The target is an FHA domain-containing protein from Corynebacterium, and the sequence used here may be just one domain of it. Its site is made mostly of loops and mixes acidic, basic and hydrophobic side chains. The binder is an antibody Fv with a heavy chain (HC) and a light chain (LC).

Target sequence: MQRELHLISPAGNSIIVRPGQQLVAGRDGDFPLAPEDASMHRHFLRFWQQEDNWMVSNVGSFLAAELSSPRSRTNGPIRLVPQSTAAIPEGTSMLCFTTPSGSYELTVTRSQP

Starting design: VH: QVQLLESGAELARPGASVKLSCKASGYTFTQTIMQWVRQRPGQGLEWIGAINLFTGVIRYSQKFKGKATLTADTSSSTASMQLSSLASEDSAVYYCARDNLIIDYWGQGTSVTVSS VL: DIQMTQSPSSLSASLGGKVTITCKANQDVFRELAWYQHKPGKGPRLLIYYASNLHSGISSRFSGSGSGRDYSFSISNLEPEDAATYYCLQENNYPFTFGGGTKLEIK

Structure prediction before any mutation:
Amino acid sequence: MQRELHLISPAGNSIIVRPGQQLVAGRDGDFPLAPEDASMHRHFLRFWQQEDNWMVSNVGSFLAAELSSPRSRTNGPIRLVPQSTAAIPEGTSMLCFTTPSGSYELTVTRSQP
Amino acid sequence: QVQLLESGAELARPGASVKLSCKASGYTFTQTIMQWVRQRPGQGLEWIGAINLFTGVIRYSQKFKGKATLTADTSSSTASMQLSSLASEDSAVYYCARDNLIIDYWGQGTSVTVSS
Amino acid sequence: DIQMTQSPSSLSASLGGKVTITCKANQDVFRELAWYQHKPGKGPRLLIYYASNLHSGISSRFSGSGSGRDYSFSISNLEPEDAATYYCLQENNYPFTFGGGTKLEIK
Repeated sequence: MQRELHLISPAGNSIIVRPGQQLVAGRDGDFPLAPEDASMHRHFLRFWQQEDNWMVSNVGSFLAAELSSPRSRTNGPIRLVPQSTAAIPEGTSMLCFTTPSGSYELTVTRSQP
Repeated sequence: QVQLLESGAELARPGASVKLSCKASGYTFTQTIMQWVRQRPGQGLEWIGAINLFTGVIRYSQKFKGKATLTADTSSSTASMQLSSLASEDSAVYYCARDNLIIDYWGQGTSVTVSS
Repeated sequence: DIQMTQSPSSLSASLGGKVTITCKANQDVFRELAWYQHKPGKGPRLLIYYASNLHSGISSRFSGSGSGRDYSFSISNLEPEDAATYYCLQENNYPFTFGGGTKLEIK
């Protein structure tokens, strides 16, 4: 099976992103994040594949996110500022972000072979 | 190269309908939103509506509900807008614009003239 | 609906000069604001997105700034080809709304 990406929204909804696909999470995205929060970007986080790596890009204008993984404690979390990109580690990671109206957590899991 | 090619000028009588087309090339059509905007003579730009080609969601400005109908044909990478019950106030230049996270590329515009 | 008040509606400026255009929203648009150049017979051209980001291929003579409800757009070192009508667009919430436009003439 090809490796896929599993997302769980703050509201508990889940979606699978398959190899070759991209997905935009946000208030008006492919995967809704905080759809009632006007301070959440319409398009905030883009998930996409570069060769064998899953990447997350912050495509918003001012919100930042923090990418963390329990397995990577010594490296610390990665701050994902607007217009920046990070590689998603294998296993389960968390993307945490705060708007003027609230704090949210998105779970990201890379499937293992 | 991203390109949006709009259909040719339309001359219509009051009460008729026209269908404007916007053919996209150079990108993945089904992972974007197509925005529609008009400009009446001597006026500014005015948003009409949007069709999200990934989710299928369609949105209209309240002013254009019942006037405009947005569709798309993914096999030909073509977005379309039908304008119904044409009146003189519908005479304008109509634009399609690609929304791929930002609204970055626009068609050249289609002129619609409604005259008796 | 979000209203955008763009000022001024028209202006004249000299080659090599600088102009500033403003847009004020009646509610926060959270920097989901773009600036477009529009010339007759052509589609609008994106200059600035997310209030301050220069679009690919656009001259750094164009700049944008602002947050909340108040946004500004500037053109420095004016060139003859800058004669056009300029629009802001908020894309924070549907319906998307444009400012009324600013017609720039180069004297």

Numbering runs sequentially along each chain, and residues without an HC or LC label belong to the target. The site includes Gln22, the strand residue Val24, a loop from Arg27 to Asp30, Ala38, Arg42, His43 and a loop from Val59 to Phe62. All complexes described here are models, and every binding outcome is a prediction drawn from them.

Trial 1 applies HC p.Phe54Ser and LC p.Tyr50Arg to the starting design, and the result ranks higher. In CDR-H2, HC Phe54 rests against Asp30, whereas serine hydrogen-bonds to it, plausibly a better match for a carboxylate. In CDR-L2, LC Arg50 keeps the tyrosine's hydrogen bond to the Val59 backbone and its contact with Ser61, but no longer lies against Val59 and Gly60. Although the salt bridge from HC Arg59 to Asp28 is lost, both mutations carry forward in the running best.

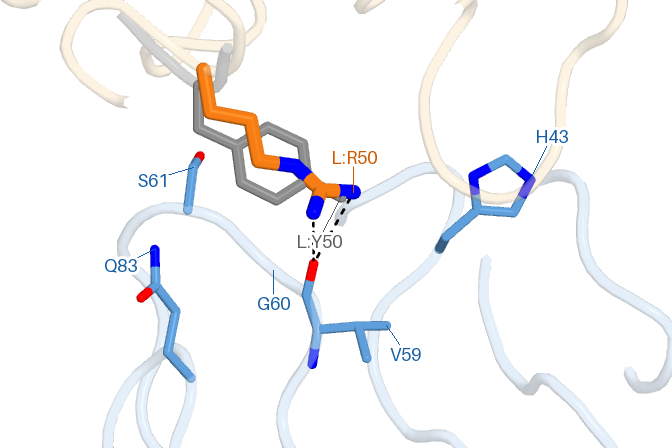
LC p.Tyr50Arg near Val59, Gly60 and Ser61, with the old side chain gray, the new one orange and target residues blue. Throughout, dashed lines are the polar contacts of just the one model drawn; the text counts only contacts that most of the models share.

Trial 2 combines HC p.Gln31Asp, HC p.Asn52Arg and HC p.Asp99Glu. Computed binding goes up. HC Arg52 retains the asparagine's hydrogen bond to the Asp28 backbone and reaches further, lying along Gly29 and Asp30, forming a salt bridge with Asp30 and hydrogen-bonding to His43. In CDR-H3, the longer HC Glu99 preserves the salt bridge with Arg42 and adds contact with His43. HC Asp31 settles against Gln22, which the glutamine only grazes, and HC Arg59 regains Asp28. Better charge pairing is a likely contributor, though the credit cannot be divided. All three join the running best.

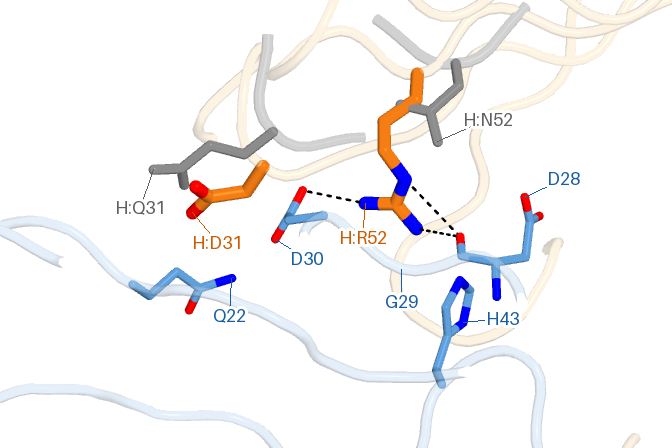
HC p.Asn52Arg and HC p.Gln31Asp beside Gln22, Asp28, Gly29, Asp30 and His43.

In trial 3, LC p.Asn92Ser and LC p.Phe96Tyr, both in CDR-L3, rank far lower than the running best. Serine keeps the main-chain hydrogen bond to Arg27 but lacks the asparagine's further bonds to Arg27 and the Ala38 backbone. LC Tyr96 adds a hydrogen bond to Arg42, yet LC Tyr94 loses its bond to Asp28 and HC Arg52 ends up near the similarly charged Arg42. The extra hydroxyl may disturb a crowded polar network.

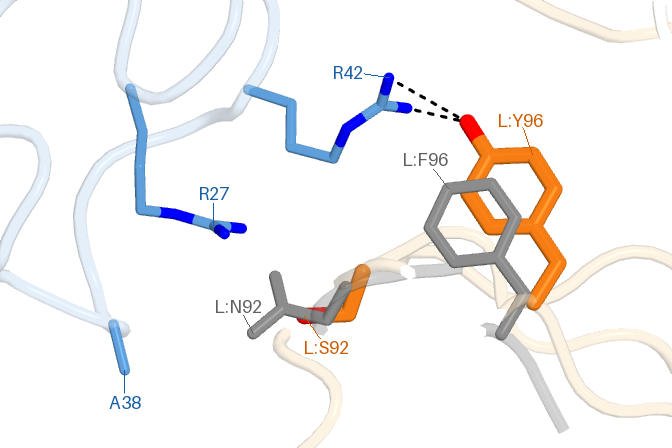
LC p.Asn92Ser and LC p.Phe96Tyr with Arg27, Ala38 and Arg42.

Trial 4 brings together HC p.Glu99Tyr, LC p.Phe30Leu and LC p.Asn92Asp, and the modelled interface deteriorates sharply. The antibody cannot be placed reliably, so there are no new contacts to read. The mutations remove the charge that HC Glu99 offers Arg42, the LC Phe30 ring that covers Ala38, Ser39 and Phe62, and the amide of LC Asn92. Any of these could matter.

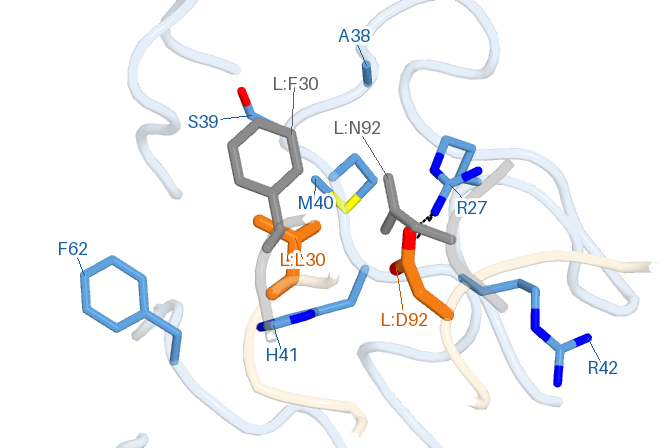
LC p.Phe30Leu and LC p.Asn92Asp near Arg27, Ala38, Ser39 and Phe62.

With HC p.Ile33Thr, HC p.Leu101His and LC p.Asn92Tyr in trial 5, computed binding is essentially unchanged. HC His101 fills the leucine's place against Val24, His43 and Val59 and adds a hydrogen bond to His43. LC Tyr92 lies along Arg27 and still bonds to it through the main chain, and to the Ala38 backbone. HC Thr33 loses the isoleucine's faint contacts, while HC Arg52 gives up some of its hold on Asp28, Gly29 and Asp30. Gains and losses may cancel, and the running best stays as it is.

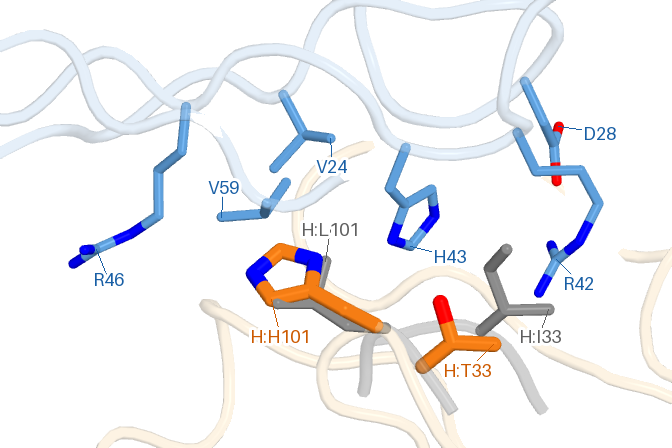
HC p.Leu101His and HC p.Ile33Thr with Val24, Asp28, Arg42, His43 and Val59.

Trial 6 pairs LC p.Arg50Tyr with LC p.Phe96Glu and is computed to be strongly unfavorable. The restored tyrosine keeps the bond to the Val59 backbone and touches Gly60 and Ser61 again. LC Glu96 replaces ring contact with Arg42 by a salt bridge, while HC Arg52 and HC Glu99 both lose contacts with His43. Since HC Glu99 already pairs with Arg42, another acid may be worth less than the ring, but the reversion could also contribute.

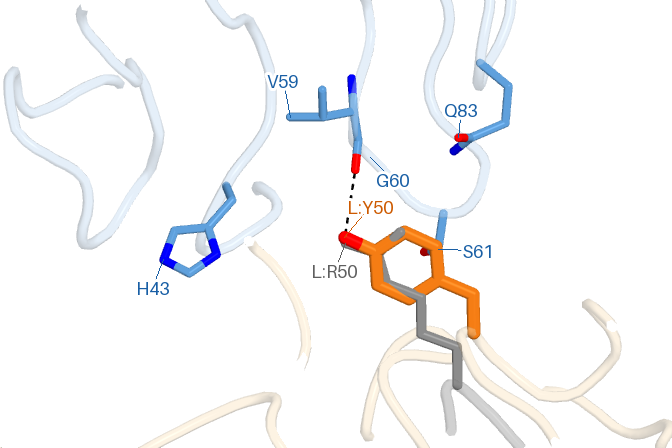
LC p.Arg50Tyr beside Val59, Gly60 and Ser61.

Computed binding goes down in trial 7, with LC p.Glu91Gln and LC p.Tyr94Glu. LC Gln91 only brushes Arg42, losing the glutamate's main-chain hydrogen bond to it. LC Tyr94 hydrogen-bonds to both Asp28 and Arg42 and rests against Asp28. Glutamate does none of this and puts a negative charge beside Asp28, where repulsion is likely.

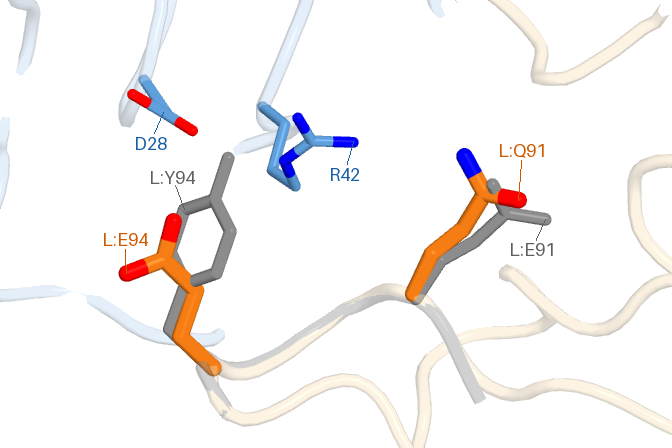
LC p.Tyr94Glu and LC p.Glu91Gln with Asp28 and Arg42.

Trial 8 introduces HC p.Ile33Tyr and HC p.Ser54Arg, and the modelled interface improves. In CDR-H1, isoleucine hardly reaches the target, but tyrosine fits against Asp28 and His43 and hydrogen-bonds to both, as well as to the Gly29 backbone. HC Arg54 replaces serine's hydrogen bond to Asp30 with a salt bridge and close contact, and also bonds to the Gln22 backbone. HC Arg52 loses its bonds to Asp28 and His43, a role the tyrosine appears to take over. Both mutations enter the running best.

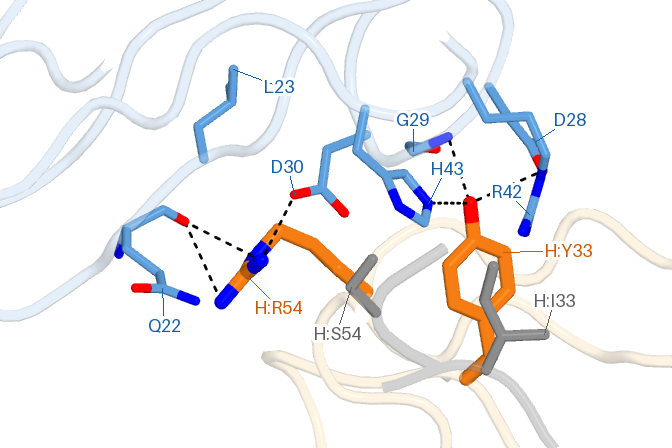
HC p.Ile33Tyr and HC p.Ser54Arg among Gln22, Asp28, Gly29, Asp30 and His43.

Trial 9, with HC p.Tyr33Gly and HC p.Arg52Val, ranks much lower than this new running best. Glycine has no side chain to carry the tyrosine's interactions with Asp28, Gly29 and His43. Valine still touches Gly29 but cannot form the salt bridge with Asp30. Together they strip away much of the heavy chain's polar contact with the acidic loop, which probably explains the drop.

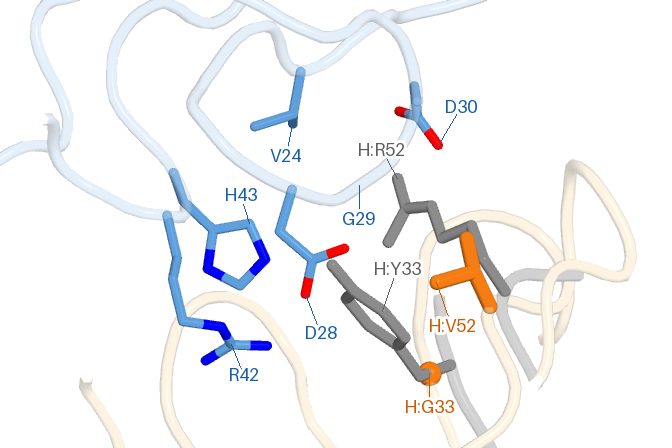
HC p.Tyr33Gly and HC p.Arg52Val near Asp28, Gly29, Asp30 and His43.

For HC p.Arg52Lys and HC p.Leu101Gly in trial 10, computed binding falls steeply. Lysine maintains the salt bridge with Asp30 and bonds to the backbone of Asp28 and Gly29, so it looks like a reasonable substitute. Glycine, however, leaves Val24, His43 and Val59 without the leucine that covers them. That bare, largely hydrophobic patch is the likelier cause, although neither mutation is tested alone.

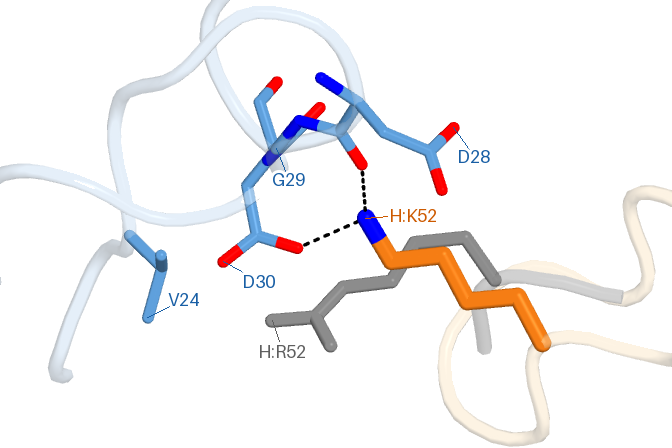
HC p.Arg52Lys with Val24, Asp28, Gly29 and Asp30.

In trial 11, the pair HC p.Tyr33Phe and LC p.Phe96Trp is computed to be unfavorable. Without the hydroxyl, the HC Phe33 ring makes no hydrogen bonds and only skims Asp28, Gly29, Arg42 and His43, suggesting that the hydroxyl anchors the tyrosine. LC Trp96 lies against Arg42 as phenylalanine does, but LC Glu91 loses its main-chain bond there, so the added bulk may carry a cost too.

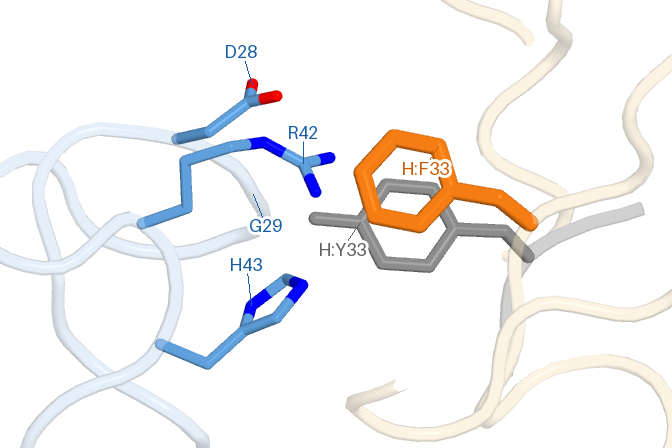
HC p.Tyr33Phe beside Asp28, Gly29, Arg42 and His43.

Trial 12 makes HC p.Arg52Tyr and LC p.Phe96Gln, and the design ranks lower. HC Tyr52 contacts Gly29 and Asp30, but offers Asp30 a neutral hydrogen bond in place of a salt bridge. LC Gln96 scarcely meets Arg42, and LC Glu91 again loses its bond to that residue. New hydrogen bonds from LC Glu32 to His41 and Ser61 apparently do not make up the difference.

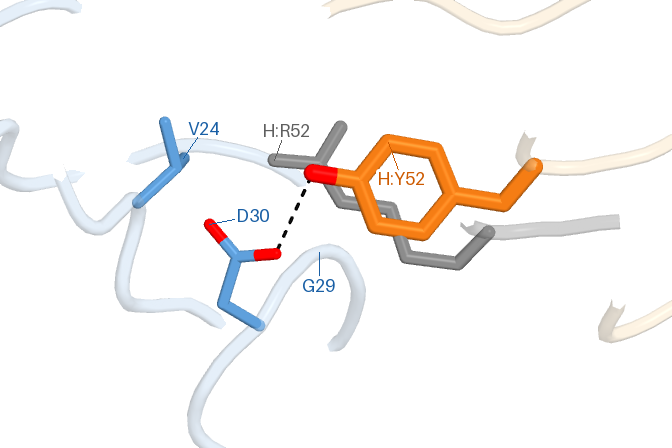
HC p.Arg52Tyr near Val24, Gly29 and Asp30.

The modelled interface deteriorates markedly in trial 13, under HC p.Arg59Val and LC p.Tyr94Trp. Valine makes no lasting contact where arginine forms a salt bridge with Asp28. Tryptophan leans on Arg42 but lacks the tyrosine's hydrogen bonds to Asp28 and Arg42. HC Tyr33 also loses contacts with Asp28 and His43. The size of the loss may reflect Asp28 being deprived of partners from both chains at once.

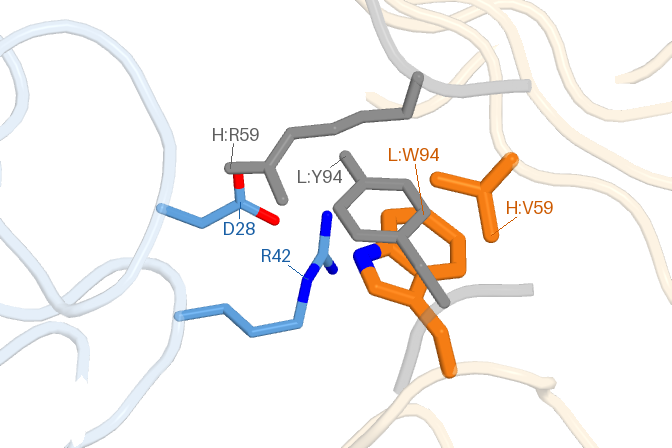
LC p.Tyr94Trp and HC p.Arg59Val with Asp28 and Arg42.

Trial 14 tests HC p.Thr55Ala with HC p.Glu99Phe and ranks far lower. The modelling yields no dependable arrangement of the complex. In the running best, HC Thr55 sits against Asp30 and HC Glu99 pairs with Arg42. Phenylalanine cannot balance that positive charge, and the resemblance to trial 4 points toward HC position 99, without clearing the alanine.

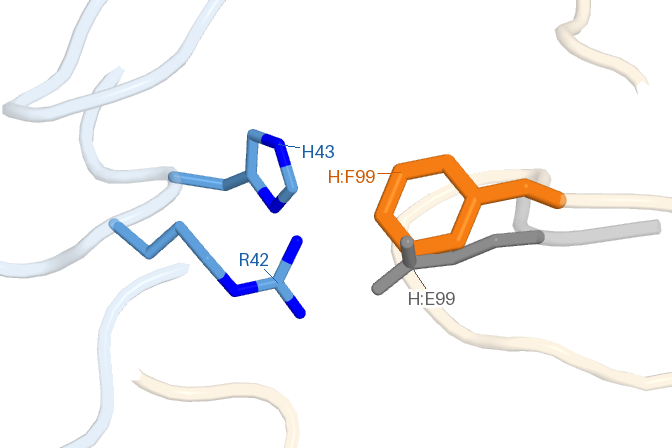
HC p.Glu99Phe beside Arg42 and His43.

In trial 15, HC p.Tyr33Arg, LC p.Asn92Lys and LC p.Phe96Gly are together computed to be highly unfavorable. HC Arg33 hydrogen-bonds to His43 and the Asp28 backbone but brings positive charge near Arg42. LC Lys92 keeps the main-chain bond to Arg27 and touches Ala38, yet it too faces a positive charge, that of Arg27. Glycine removes the ring contact with Arg42, and HC Arg54 loses its salt bridge with Asp30. Repulsion and lost packing probably add up.

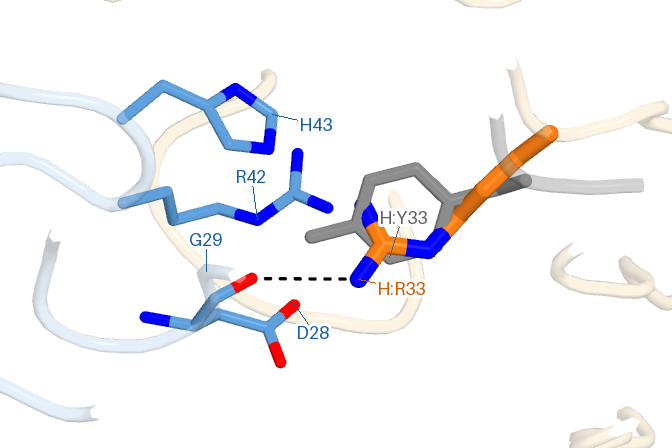
HC p.Tyr33Arg with Asp28, Gly29, Arg42 and His43.

Trial 16 consists of HC p.Tyr33Lys, HC p.Leu101Val and LC p.Phe30Ala. Computed binding goes down. HC Lys33 gains a salt bridge with Asp28 and bonds to His43, but it lacks the tyrosine's ring contacts and sits near the positive Arg42. The shorter HC Val101 still meets His43 and Val59 but no longer reaches Val24. LC Ala30 stays in touch with Phe62 and adds a main-chain bond to Ser61. The added polar contacts seem not to repay the lost packing and the nearby charge.

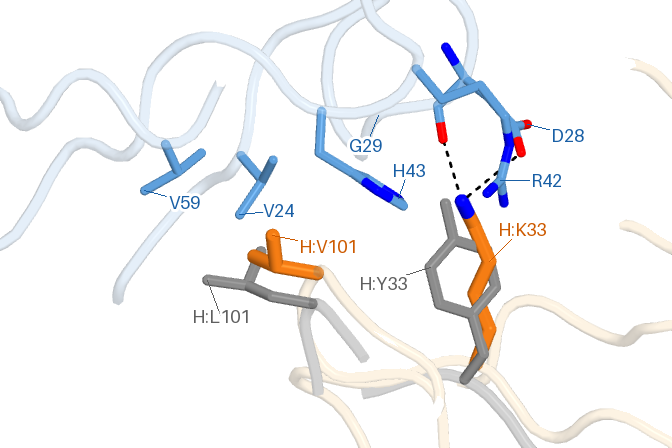
HC p.Tyr33Lys and HC p.Leu101Val among Val24, Asp28, Arg42, His43 and Val59.

With HC p.Glu99Asn and LC p.Glu32Tyr, trial 17 ranks much lower, and the antibody's position on the target is left uncertain. Asparagine is polar but has no charge with which to replace the salt bridge to Arg42. LC Glu32 makes only marginal contact with Ser61, so its contacts say little about the drop, though a bulky tyrosine might crowd the interface.

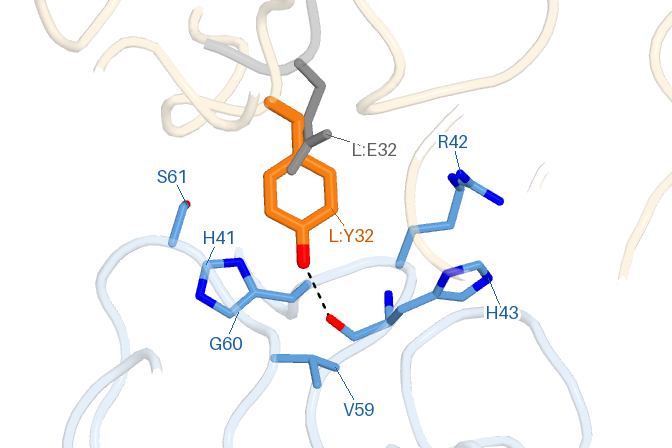
LC p.Glu32Tyr near His41, Arg42, His43 and Ser61.

The best design overall is the one from trial 8. It carries HC p.Gln31Asp, p.Ile33Tyr, p.Asn52Arg, p.Phe54Arg and p.Asp99Glu, together with LC p.Tyr50Arg. It ranks far higher than the start, and its interface is predicted with confidence.

Final design: VH: QVQLLESGAELARPGASVKLSCKASGYTFTDTYMQWVRQRPGQGLEWIGAIRLRTGVIRYSQKFKGKATLTADTSSSTASMQLSSLASEDSAVYYCARENLIIDYWGQGTSVTVSS VL: DIQMTQSPSSLSASLGGKVTITCKANQDVFRELAWYQHKPGKGPRLLIYRASNLHSGISSRFSGSGSGRDYSFSISNLEPEDAATYYCLQENNYPFTFGGGTKLEIK

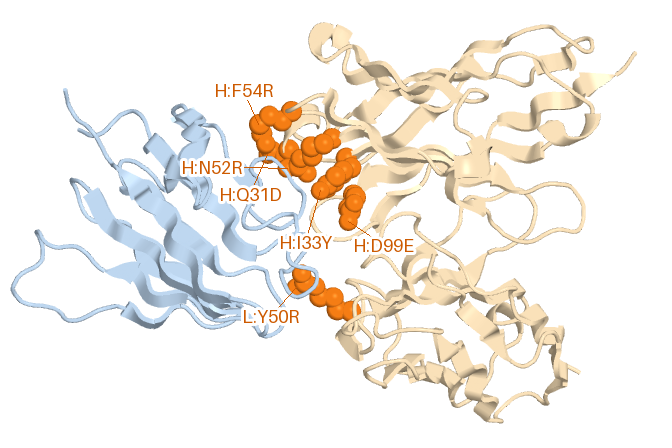
The whole final complex, with the target pale blue, the binder pale orange and the side chains that differ from the start as orange spheres.

Because every trial changes several residues, preferences at single positions are inferences. The predictions favor positive side chains around the target's acidic loop, with HC Arg52 and HC Arg54 at Asp30 and HC Arg59 at Asp28. Where Asp28 lies close to Arg42 and His43, they favor tyrosines at HC 33 and LC 94, which supply both a ring and a hydroxyl without a charge. Arg42 is best served by an acid at HC 99 and phenylalanine at LC 96, and every design that replaces either with something else ranks lower. The Val24, His43 and Val59 patch wants a side chain large enough to span it, such as leucine or perhaps histidine at HC 101. Near Arg27, the predictions support asparagine or perhaps tyrosine at LC 92, and LC Arg50 is retained at the Val59 backbone.

The predictions argue against neutralizing HC 99, placing positive charge at HC 33 or LC 92, placing an acid at LC 94, and cutting contact residues back to glycine. An added hydrogen bond or salt bridge is not expected to help if it costs the packing and polar contacts around it.